Client: The target is the FaeA-like protein from Halobacteria: MAGRKETVSDSEILNFFAESDDPVLTTSEVADAFDFSNEGMRKRLYSLVDESALDYKKAGRSPVWWLTEAGRESLNEPEEPRDQS

The starting minibinder is: PSEELEERIEEYLRRMIREIAKQGSEEEKMRVAEEAVREVERMIGRKLSEETFERLKKILRRGADFAGSDVFVELAAKKFMRILKEAQ

Predicted structure:
């Protein structure tokens, strides 16, 4: 563990999914991004599945996760739209 | 792109993700991924920025890691389309 983990909000985790170019992310990939243990992050990700913000499926030995439409929409509600040209 | 064109692109991408997965080396996988993005440029009639091109190529390559599942192939094609549409 490179340092002490900070409290990470659901929105921060969901933004990581939204900004990732990967179609799915592993538990390890998400955990490493936030310096969480795999077990700790897995619990957070299942909680987000319970809220319908993520979905998951087993891919070999461990689950992979992805952002649902509902999860993506939840990120758009609190912020102004990005206007890029 | 039109809804009909989007469906054509998505169908093509699902095929190409599986084709990438069949290649025997990383170099061949990346070559097929690159050609797939170039074909999408032809289908939409314009060139993509270098940044967008590389993002889309990586999406196809990553999707190929999961090509044994129709769900993951579909997710990769949808992610590709989302980025393509955002890039205008």

Consultant: All structures and changes in binding discussed here are computed predictions, not measurements.

Client: What do R31K and V40I do in the binder's second helix?

Consultant: They are predicted to be tolerated, with binding about unchanged. Neither position holds a steady target contact before or after, so the starting design remains the current lead.

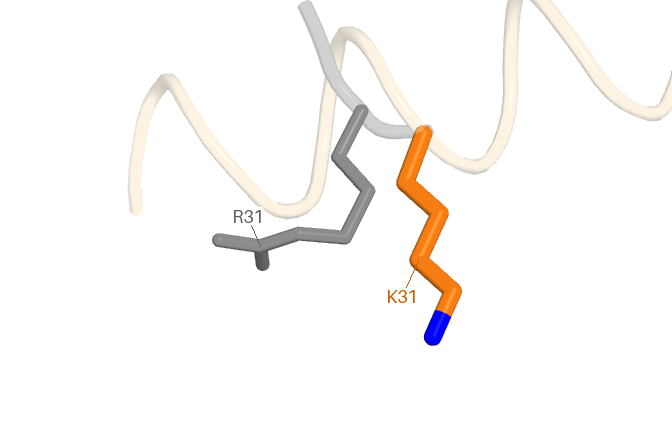
Binder mutation R31K, with no target residue near enough to draw; close-ups show old side chains in gray, new ones in orange and target residues in blue. The close-ups each come from a single predicted structure, whose polar contacts are dashed; the discussion ignores those that don't recur across predictions.

Client: What about I59Y with V71I?

Consultant: This design is expected to be a much weaker binder. In the current lead, I59 in the third helix rests against target D21, and V71 in the fourth against target W66. Both replacements are larger and might crowd the interface, but the variant has no reliable placement to confirm that.

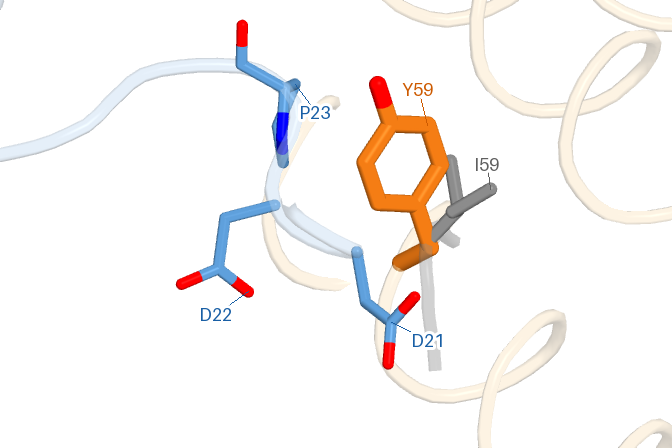
Binder I59Y beside target D21, D22 and P23.

Client: And I59Q with K78E?

Consultant: The pair is predicted to be tolerated, leaving the lead in place. Q59 only grazes target D21 and P23, and position 78 has no steady contact with either charge. Binder R62 loses target P23 and binder F66 loses target V64, at no apparent net cost.

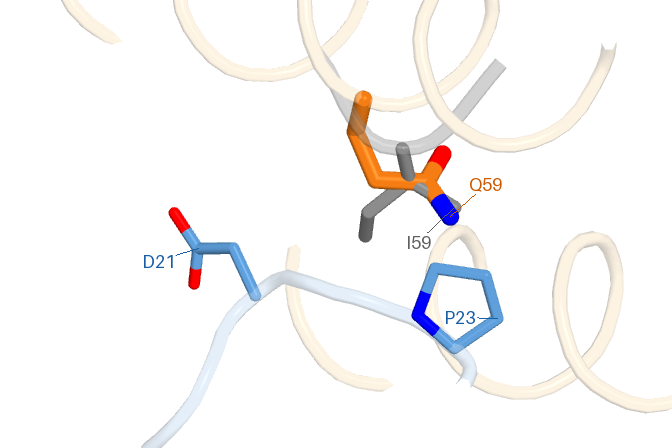
Binder I59Q near target D21 and P23.

Client: How does I59L with A76W fare?

Consultant: It is expected to be a much stronger binder and becomes the current lead. A76 reached only target P23, whereas W76 spreads across D22, P23 and V24, and binder L75 also gains P23. Meanwhile, L59 only brushes target D21, binder R62 loses P23 and its salt bridge to E29, and binder F66 leaves V24. The broad ring covering this target loop plausibly drives the gain, though the mutations are not separated.

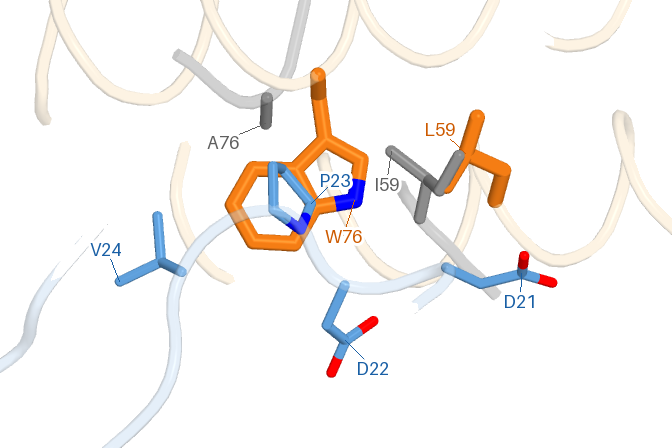
Binder A76W and I59L with target D21, D22, P23 and V24.

Client: Suppose that lead takes S69Y and W76L?

Consultant: The combination is predicted to be severely damaging, and no dependable complex emerges. It removes the tryptophan lying over target D22, P23 and V24, and puts a bulky ring in the binder loop where S69 skims target K57. Either could be responsible.

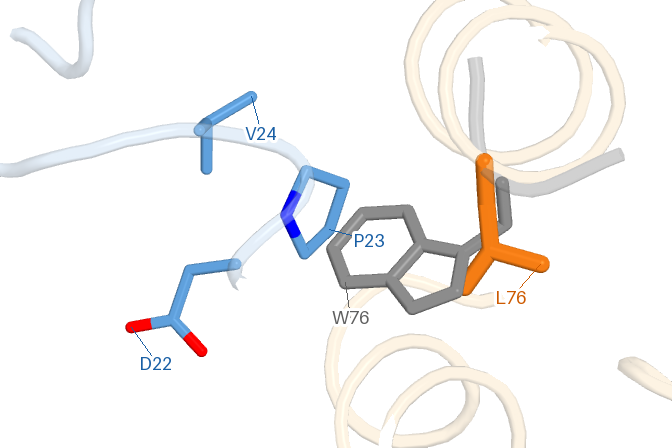
Binder W76L beside target D22, P23 and V24.

Client: What happens with R55H and R82K?

Consultant: Expect a far weaker binder. R55, in the third helix, trades its salt bridge with target D21 for a hydrogen bond. R82, in the fourth, lies against target R72 despite their like charges, while K82 hardly reaches it. Losing the charge pair or that packing may outweigh any relief from repulsion.

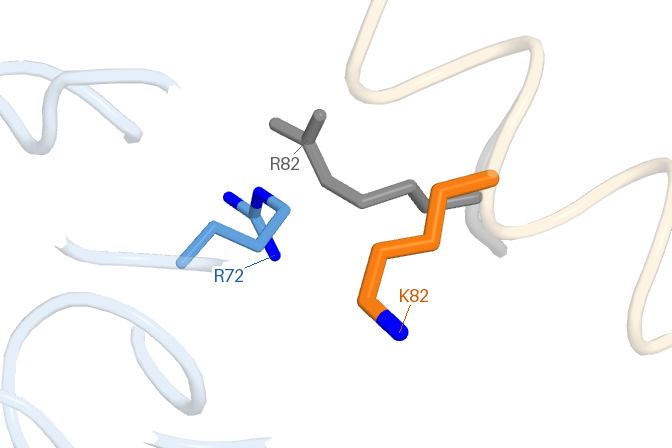
Binder R82K near target R72.

Client: And I44L with K79A?

Consultant: These mutations are predicted to be advantageous, and both carry forward. Position 44 stays away from the target. K79, in the fourth helix, hydrogen-bonds to the backbone of target A18 and S20 and leans on D21. Alanine gives that up but sits against P23, while binder I83 gains D21. A small side chain may let the helix settle closer.

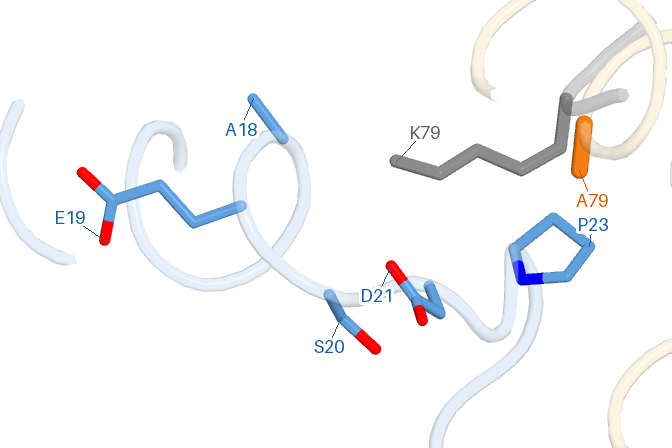
Binder K79A with target A18, S20, D21 and P23.

Client: What does V71A with L75I do?

Consultant: It is predicted to be very damaging. A71 no longer reaches target W66, while I75 keeps leucine's contacts with target P23 and W66. Although binder F66 regains target V24, the lost nonpolar cover on the target tryptophan is the likelier explanation.

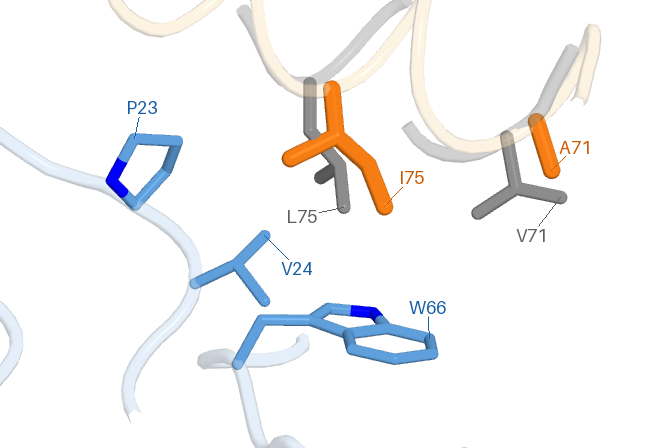
Binder L75I and V71A with target P23, V24 and W66.

Client: How about R55N with L59D?

Consultant: That design is expected to be a much weaker binder, and its position on the target is uncertain. R55 forms a salt bridge with target D21, and L59 rests on the same residue. Removing a positive charge and adding a negative one probably suits this acidic loop poorly.

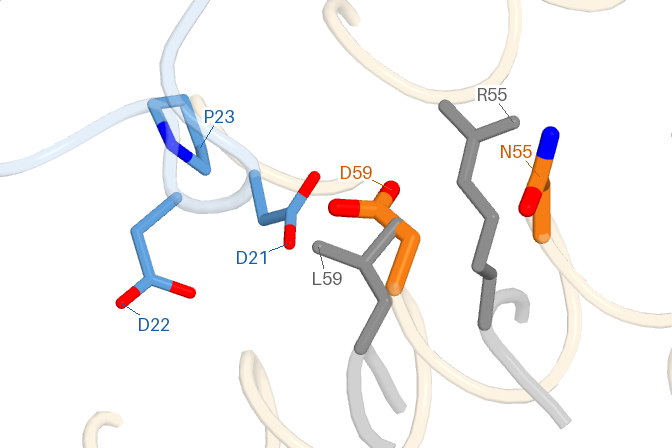
Binder L59D and R55N near target D21, D22 and P23.

Client: What comes of F66W with S69D?

Consultant: The result is expected to be a stronger binder and takes over as the current lead. Binder F66, in the third helix, has no steady contact by this stage, but tryptophan there reaches target V24 and V64. D69 turns a glancing contact with target K57 into a salt bridge. Nonpolar packing and charge pairing may both help, even though binder W76 loses V24.

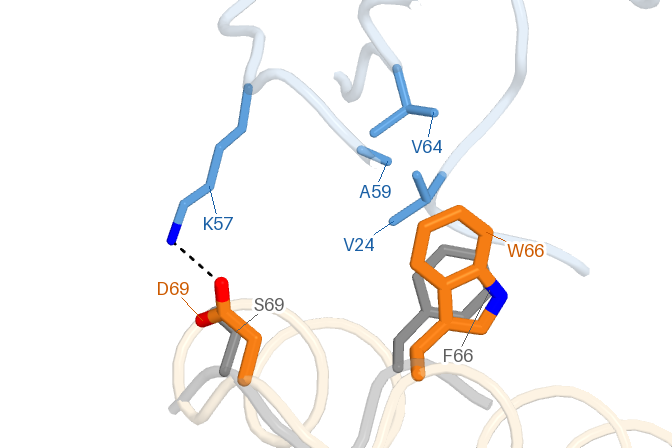
Binder F66W and S69D with target V24, K57, A59 and V64.

Client: And F72W with A79W?

Consultant: Together they are predicted to be highly damaging. F72, in the fourth helix, contacts target V24, K57, V64 and W66, and tryptophan loses V24. W79 touches target A18, D21, D22, P23 and R72 and adds backbone hydrogen bonds, but binder L59 and I83 both lose D21. The extra bulk may be displacing useful packing.

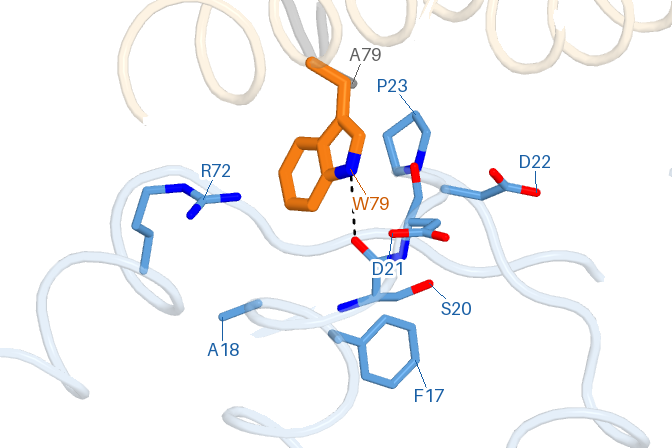
Binder A79W among target A18, S20, D21, D22, P23 and R72.

Client: What about D69Q with W76L?

Consultant: A much weaker binder is expected. Q69 lies against target K57 with a hydrogen bond in place of the salt bridge. L76 keeps target P23 but loses D22, while binder L75 loses P23 and V24, and L59 loses D21. The tryptophan may help seat its neighbors, though the lost charge could also matter.

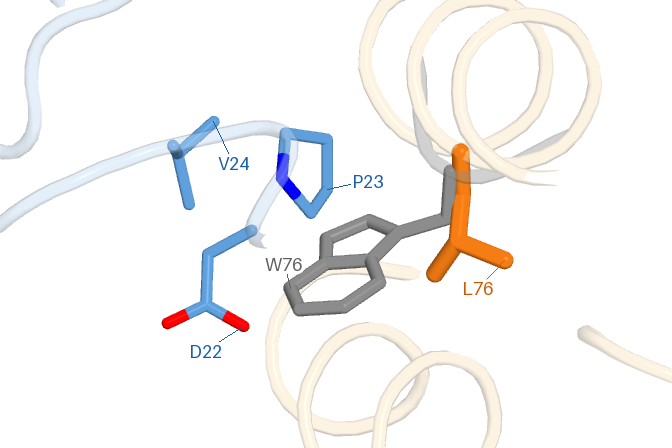
Binder W76L near target D22, P23 and V24.

Client: How do L75K and A79I fare?

Consultant: They are predicted to be strongly damaging, with no trustworthy arrangement of the complex. L75 lies on target P23, V24 and W66, a nonpolar patch that probably resists a charge. Isoleucine may also be too bulky where A79 meets P23.

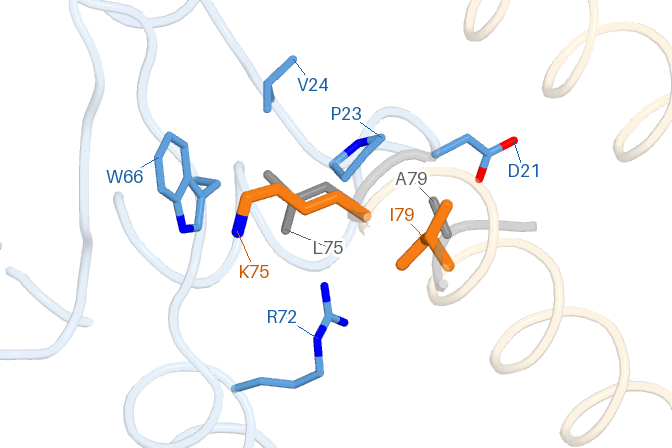
Binder L75K and A79I with target D21, P23, V24 and W66.

Client: And A79I paired with D69T?

Consultant: This too is expected to be a far weaker binder, without a reliable placement. Threonine cannot keep D69's salt bridge to target K57. The recurring isoleucine casts suspicion on a branched side chain beside target P23, but does not isolate it.

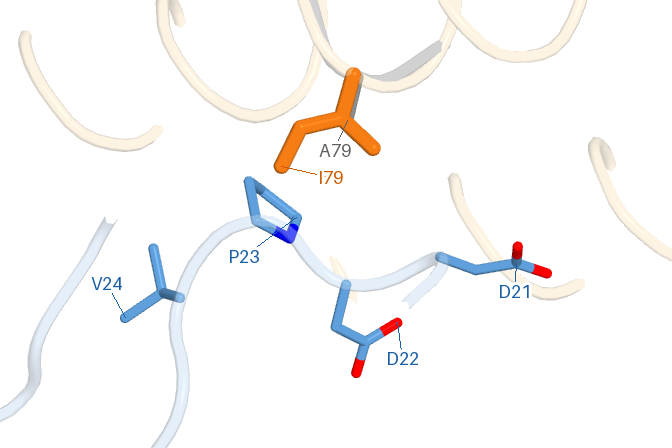
Binder A79I, overlaid on the earlier design's pose, near target D21, D22, P23 and V24.

Client: What does D69S with A79H give?

Consultant: It is predicted to be damaging. S69 offers target K57 a hydrogen bond instead of a salt bridge. H79 extends from target P23 to D21 and D22 and bonds to the D21 backbone, but binder L59 and I83 lose D21, as they do with tryptophan at 79.

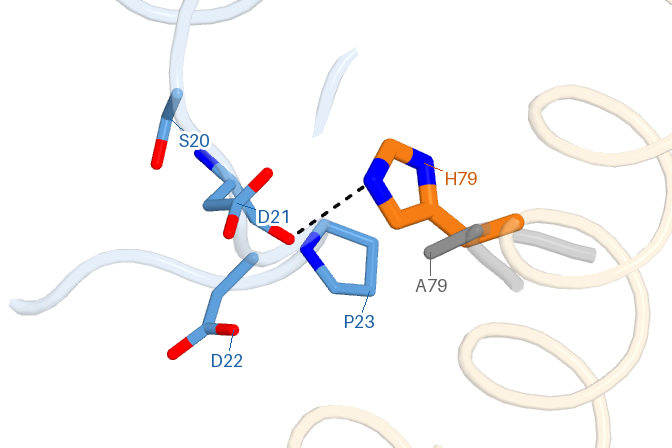
Binder A79H with target S20, D21, D22 and P23.

Client: How about L75Q with W76F?

Consultant: The design is expected to be a weaker binder. Q75 keeps target P23, V24 and W66, but brings a polar amide to that nonpolar surface. F76 holds P23 and swaps D22 for V24. Nearby contacts are both gained and lost, so polarity and the smaller ring are only possible causes.

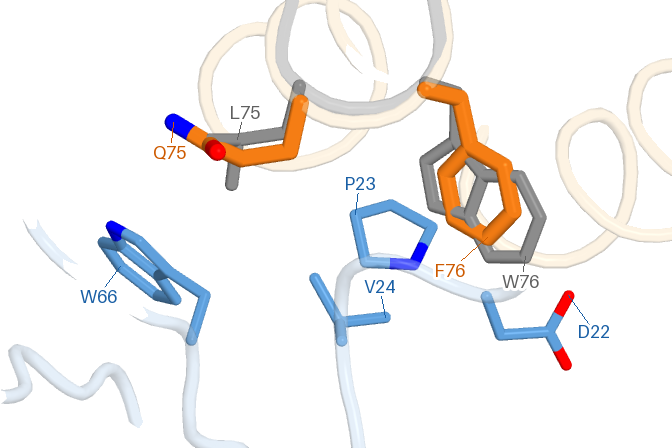
Binder L75Q and W76F with target D22, P23, V24 and W66.

Client: And L59E with D69E?

Consultant: These are predicted to be damaging. E69 preserves the salt bridge with target K57. E59 still touches target D21, but places a negative charge beside both D21 and D22, making repulsion the likelier cause.

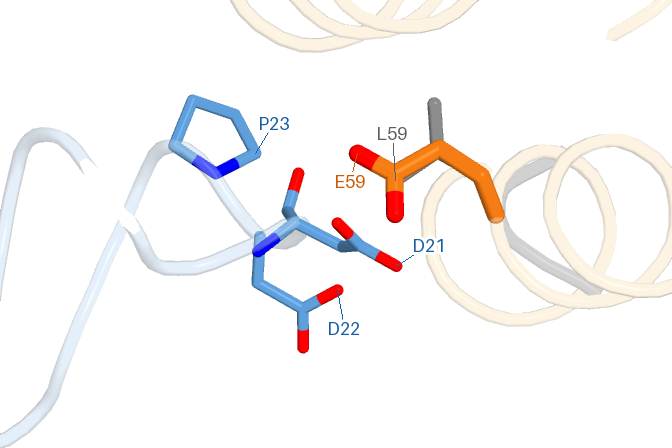
Binder L59E near target D21, D22 and P23.

Client: What happens with W76K and A79K?

Consultant: The expected result is a much weaker binder. K76 scarcely meets target D22 and P23, where tryptophan lay against both. K79 restores backbone hydrogen bonds to target A18 and S20, but binder L59 loses D21 and L75 loses V24. Positive charge near this acidic loop seems a poor substitute for packing.

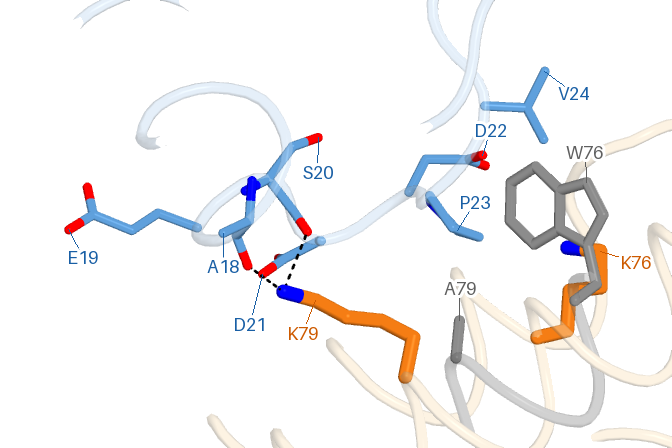
Binder A79K and W76K with target A18, S20, D21, D22, P23 and V24.

Client: Which design is best overall, and what does this target want?

Consultant: The current lead, carrying I44L, I59L, F66W, S69D, A76W and K79A, has a confidently modelled interface and is expected to be a much stronger binder than the start. Its sequence is: PSEELEERIEEYLRRMIREIAKQGSEEEKMRVAEEAVREVERMLGRKLSEETFERLKKLLRRGADWAGDDVFVELWAKAFMRILKEAQ

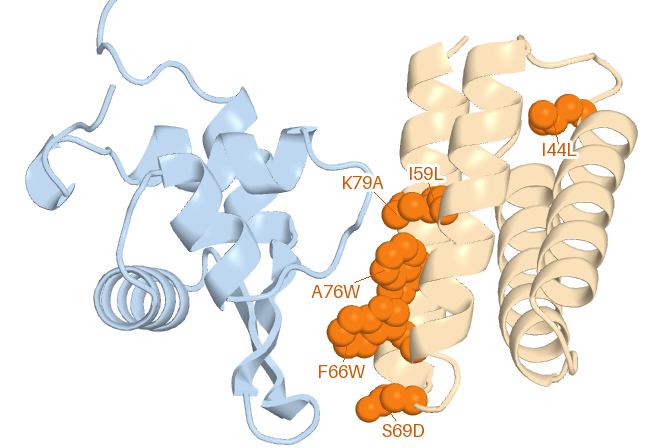
The whole final complex, with the target pale blue, the binder pale orange and side chains that differ from the start as orange spheres.

Consultant: The predictions favor nonpolar cover over target P23, V24, V64 and W66. On the binder, that means tryptophans at 66 and 76, V71, F72 and L75, with a small alanine at 79. Around this core, they favor binder R55 and R62 pairing with target D21 and D22, an acidic residue at 69 facing target K57, and L59 and I83 resting on D21.

Since the mutations come in pairs, individual roles remain inferences. The predictions argue against acids at binder position 59, polar residues at 75, shrinking 71 or 76, and bulk at 79, even where that bulk adds contacts.